The starting design was a helical minibinder of 75 residues that rested its first and third helices against a eukaryotic glutaredoxin domain-containing protein.

Target sequence: MALQKAKDIVSTNPVVVFSKSYCPFCVDVKQLLQQLGASFKAIELDKESDGSDIQAALAEWTGQRTVPNVFIGGKHIGGCDSTMALHKEGKLVPLLTEAGAITKSSV

Starting binder sequence: GPSEESEAEKIRRVRRIFKEMKEYAMELKKKGLKPSEKEVKKEFRKIVKRYKGFSEDDVEEILEWGLRMYRRIMQ

Computed backbone of the complex, before any changes:
């Protein structure tokens, strides 16, 4: 049930950040995405009644037990370090654009 | 209990925890000390345990975040 819920969230949103409201690395990821003009769905697991079940399902599914846990275009990206590394390598914006999370404003 | 005030307090507690963890790591680096991550985690746990409002699972996750920060500082 929690695993299918996590998969449904990931499949229906271009960008998903599984998060906790008190997590500084989650804030960093969300701020980067906001700065890049990306649309994203943040799921604050500390505010969900089934948040710990969802987090356990994510760990089983992806091997990552911690938040932030980031998905772009249905693909598991990783945490804060992985997301920042993709950005530094110039790969994050193309992934966001391909997923439809960044819209072009100049044409 | 009041959930929104409690959330803001939890955010502030985590920020203070990270400030203390960072200070500990910077002191080690300044002194040229490099204890094992097991020893660092034990000291970080002492820091986290001075604060309330965290489950055992929360504590372990905060410690993983702290160790990630520690590795970045010490490299």

On binder helix 1, K10, I11, V14 and F18 covered a patch formed by target Y22, P24 and F25, while E7 paired with target K47. Helix 3 laid W65 against the same region, flanked by salt bridges from D58 and E61 to target K20 and from R68 and R72 to target D81. All structures, and all verdicts on whether binding rose, fell or held, were computed rather than measured. Each mutant was made from the best design so far, the incumbent, and its mutations were carried forward only if it did better.

The first mutant combined W65->Y and R72->S. The tryptophan had touched target Y22, C23, F25 and V67 and hydrogen-bonded to the V67 backbone, while the arginine had paired with target D81. Predicted binding was reduced, and the binder could no longer be placed reliably. Loss of the broad indole ring is a plausible cause, although the two mutations were not separated.

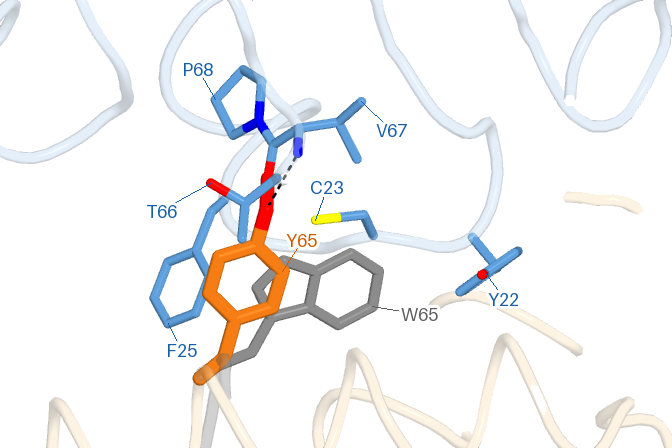
W65->Y, with the old side chain in gray, the new one in orange and target residues, including Y22, C23, F25 and V67, in blue. Each close-up shows one of several predicted models, with close polar atoms joined by dashes; a bond that most other predictions lack is treated as absent in the text.

I17->M altered a helix 1 residue that had no lasting contact with the target. The modelled interface improved, and this mutant became the incumbent. The methionine made no lasting contact either, but binder loop residue F54 now lay against target Y22. A small adjustment of the binder's own packing may have been responsible.

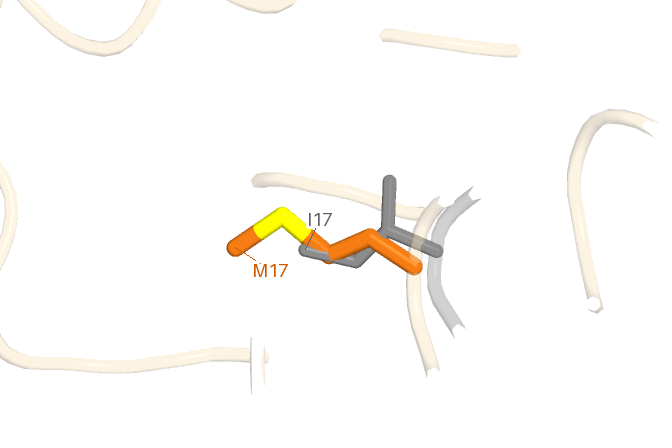
I17->M, with no target residue near enough to be drawn.

D58->T and E61->K replaced the helix 3 carboxylates paired with target K20. E61 had also touched target T66 and hydrogen-bonded to Q55 and the V67 backbone. This mutant was a poorer predicted binder. T58 met target Y22, K61 found no steady partner, and the binder shifted, gaining contacts from R15 to target V27 and Q31 but losing its salt bridge to target K47. Replacing an acidic pair with a net positive charge beside K20 probably disfavored the original placement.

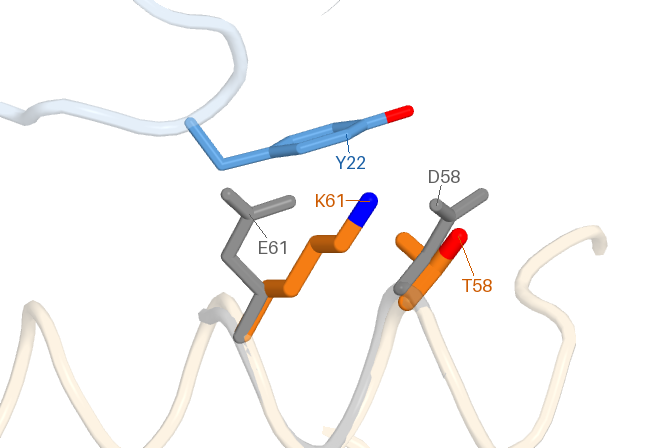
D58->T and E61->K beside target Y22, with the old binder superimposed on the new pose.

E61->M again changed the residue linking target K20, Q55, T66 and V67, this time with R68->N, whose arginine lay against target F25 in the incumbent. The modelled interface deteriorated. M61 touched target K20, Y22, T66 and V67 without any polar bond, and N68 did not engage the target. Nonpolar contact may be a poor substitute for the glutamate's bonds, though the shorter residue at 68 could share the blame.

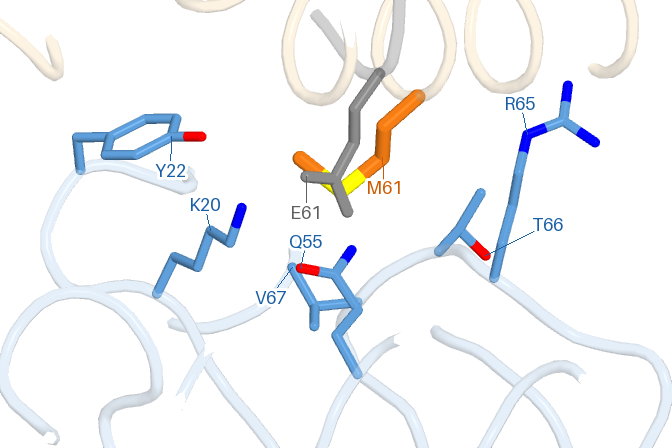
E61->M among target K20, Y22, Q55, T66 and V67.

The next mutant joined E37->D, at a helix 2 position without steady target contact, to R68->E, at the arginine beside target F25. It was predicted to bind worse. D37 remained unengaged, whereas E68 touched target F25 and D81 and hydrogen-bonded to the D81 backbone, bringing like charges close. Either that repulsion or an indirect cost of aspartate, which is less favorable in helices, could have contributed.

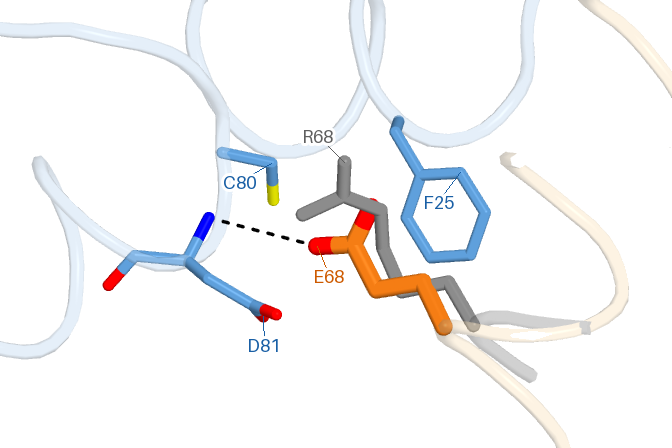
R68->E beside target F25, C80 and D81.

F18->L and M69->Y changed a helix 1 residue resting on target P24 and a helix 3 residue that only grazed target F25. Predicted binding fell. L18 still met P24 and Y69 reached both P24 and F25, but binder F54 lost target Y22. The added contact may have come at the expense of packing between the binder's helices, with neither mutation identifiable as the cause.

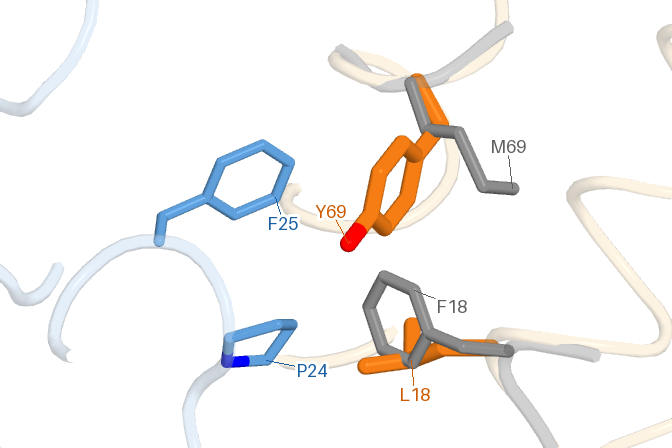
F18->L and M69->Y beside target P24 and F25.

I11->D put a carboxylate on helix 1 where isoleucine had lain against target Y22. The result was a poorer predicted binder. The aspartate scarcely reached the ring, suggesting that this position needs nonpolar bulk that a short, charged side chain cannot supply.

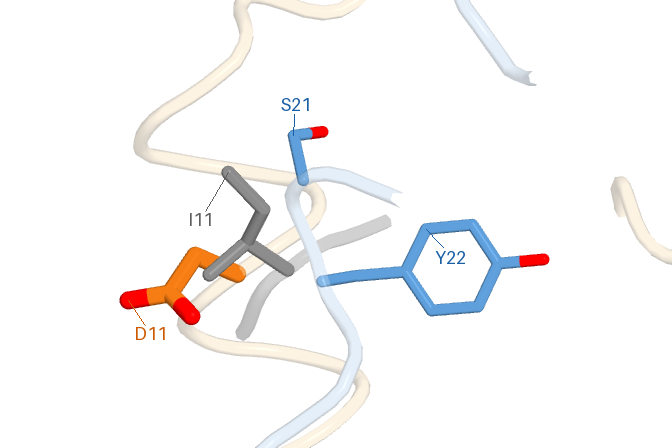
I11->D beside target S21 and Y22.

E7->I removed a helix 1 glutamate that had formed a salt bridge with target K47 while lying near the acidic target D46. Predicted binding was improved, and the mutation was kept alongside I17->M. I7 still leaned on K47, and binder V14 and W65 gained contact with target P24, although the bridge from R72 to target D81 lapsed. Relief of the repulsion from D46 may have outweighed the loss of the ion pair with K47.

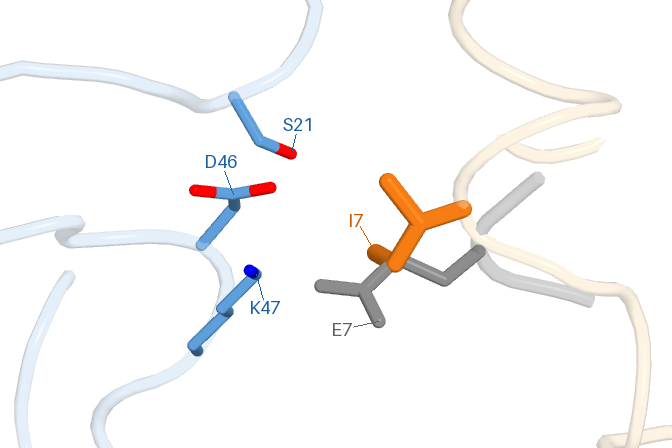
E7->I beside target S21, D46 and K47.

D58->Y exchanged the aspartate paired with target K20 for an aromatic residue. The modelled interface deteriorated sharply. Y58 touched target K20, Y22 and C23, but the salt bridge was gone, and binder I7, V14 and F18 lost target K47, Y22 and P24, respectively. New contacts from binder I11 and R15 to P24 evidently did not compensate. Both mutants lacking D58 fared worse, consistent with a need for its charge, and here the ring's bulk probably added to the cost.

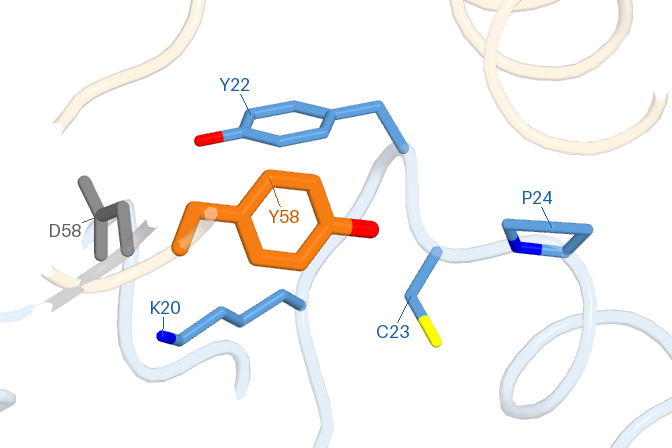
D58->Y among target K20, Y22, C23 and P24.

R68->E then recurred with M69->L. In this incumbent the arginine paired with target D81, and the methionine only brushed target F25. The mutant was predicted to bind better, and both mutations were carried forward. E68 again touched F25 and D81 and bonded to the D81 backbone despite the like charge, L69 remained marginal, and binder R72 gained contact with F25 and a salt bridge to target D28. Since R68->E had earlier appeared in a poorer mutant, the difference could lie in M69->L, the absence of E37->D or the changed background.

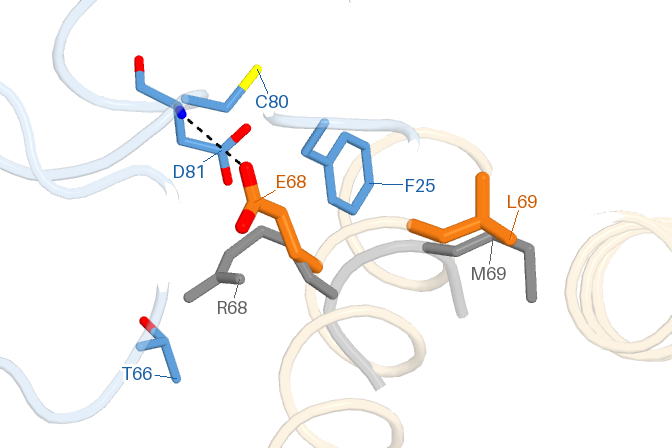
R68->E and M69->L beside target F25, T66, C80 and D81.

E27->G removed a helix 1 side chain that had no persistent target contact. Predicted binding was essentially unchanged, so the incumbent stood. The glycine was equally unengaged, although binder V14 regained target Y22. The position appeared to matter little to the interface.

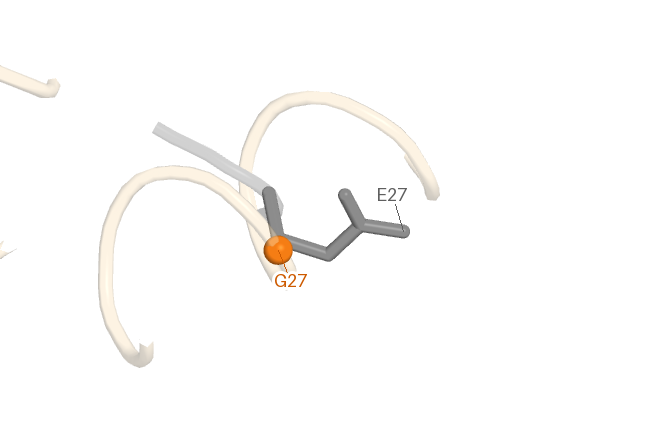
E27->G, with no target residue within drawing range.

E64->S shortened a helix 3 residue that had rested against target T66. The mutant was predicted to bind about as well as the incumbent and was not retained. The serine only skimmed T66, while binder V14 again picked up target Y22, so the original contact was probably minor or easily offset.

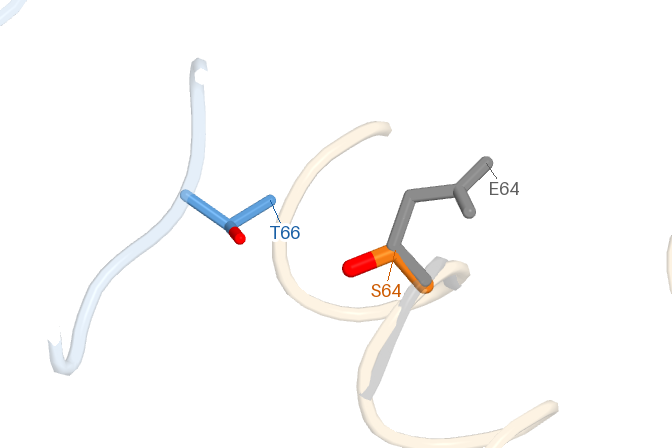
E64->S beside target T66.

E68->D took one methylene from the glutamate that touched target F25 and D81 and bonded to the D81 backbone. Predicted binding was greatly reduced. The aspartate held none of these contacts, and binder I7, W65 and R72 lost target K47, P24 and F25, respectively. Because charge was conserved, reach was probably decisive, perhaps together with aspartate's weaker preference for a helix.

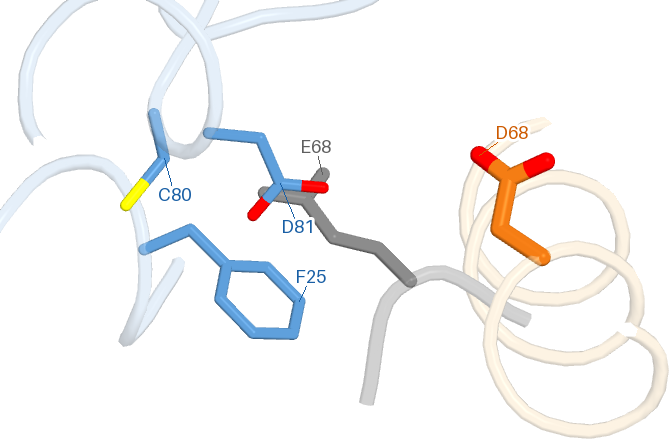
E68->D beside target F25, C80 and D81.

E27->G, at the unengaged helix 1 position, was next combined with R72->M, whose arginine touched target F25 and formed salt bridges with target D28 and D81. The modelled interface was about as good as before, and neither mutation was kept. M72 preserved the F25 contact without the bridges, and G27 still had no partner. As E27->G alone had been neutral, those bridges appeared dispensable when the contact with F25 remained.

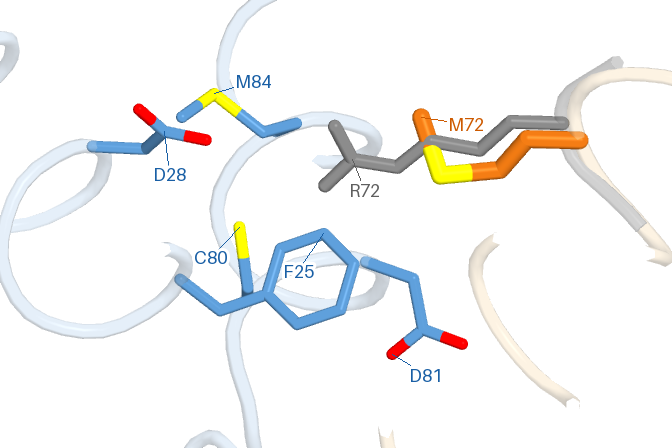
R72->M among target F25, D28, D81 and M84.

L69->F and R72->Y placed aromatic rings on helix 3, where leucine had grazed target F25 and arginine had engaged target F25, D28 and D81. This was a far poorer predicted binder. Neither ring made steady contact, and the interface rearranged, with binder F18 losing target P24 and W65 losing target Y22. Given that methionine was tolerated at 72, a poor fit of one or both rings is a likelier explanation than the lost charge.

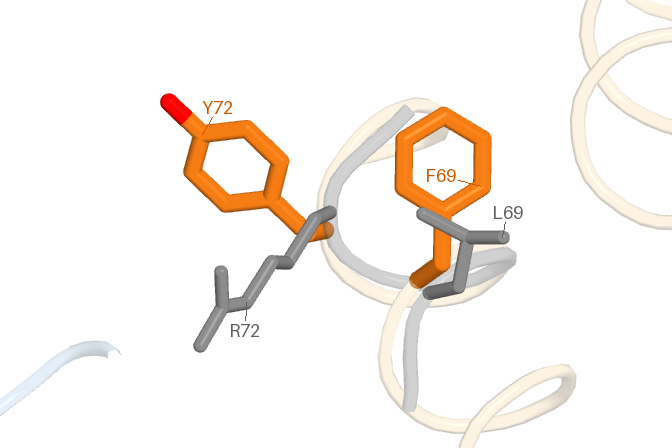
L69->F and R72->Y, with the old binder superimposed on the new pose and no target residue near enough to be drawn.

F54->R introduced a charge at the binder loop residue lying against target Y22. The mutant was predicted to bind much worse. The arginine found no stable partner on the target, and binder W65 lost target P24. The phenylalanine probably helped to enclose Y22 and may also have supported the binder's own fold.

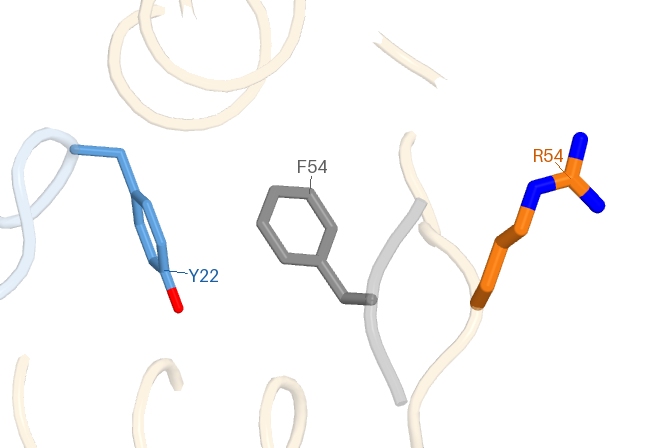
F54->R beside target Y22.

The best design overall carried I17->M, E7->I, R68->E and M69->L, and was predicted to bind far better than the starting design.

Final binder sequence: GPSEESIAEKIRRVRRMFKEMKEYAMELKKKGLKPSEKEVKKEFRKIVKRYKGFSEDDVEEILEWGLELYRRIMQ

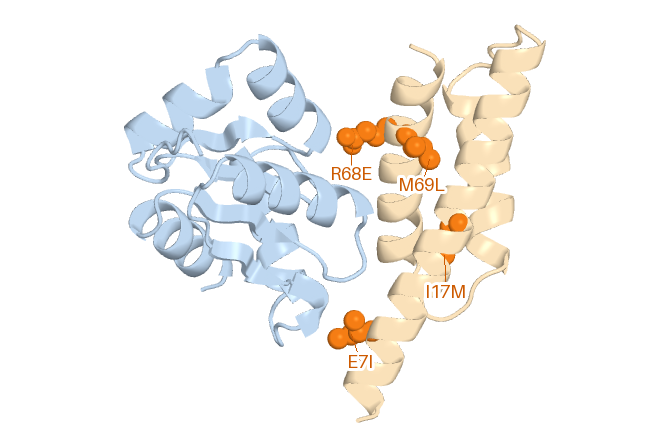
The whole final complex, with the target in pale blue, the binder in pale orange and the side chains that differ from the start as orange spheres.

Taken together, the predictions favored a binder that covered target Y22, P24 and F25 with nonpolar and aromatic side chains, notably I11, F54 and W65, supported by V14 and F18. Beside this patch they favored carboxylates at binder positions 58 and 61 to meet target K20, with E61 and W65 also bonding to the backbone of target V67. On the binder, isoleucine was preferred to glutamate at position 7, near target D46 and K47, and methionine at 17 seemed to help indirectly. At 68, glutamate reached the backbone of target D81 where aspartate did not, though it improved on arginine only in the mutant that also carried L69. Position 72 accepted a long, flexible side chain against target F25, charged or not, and positions 27 and 64 tolerated smaller residues. The predictions disfavored the charged replacements at 11 and 54, loss of the acids facing target K20, and mutants with new aromatic rings at 58, 69 or 72, even when those rings added contacts.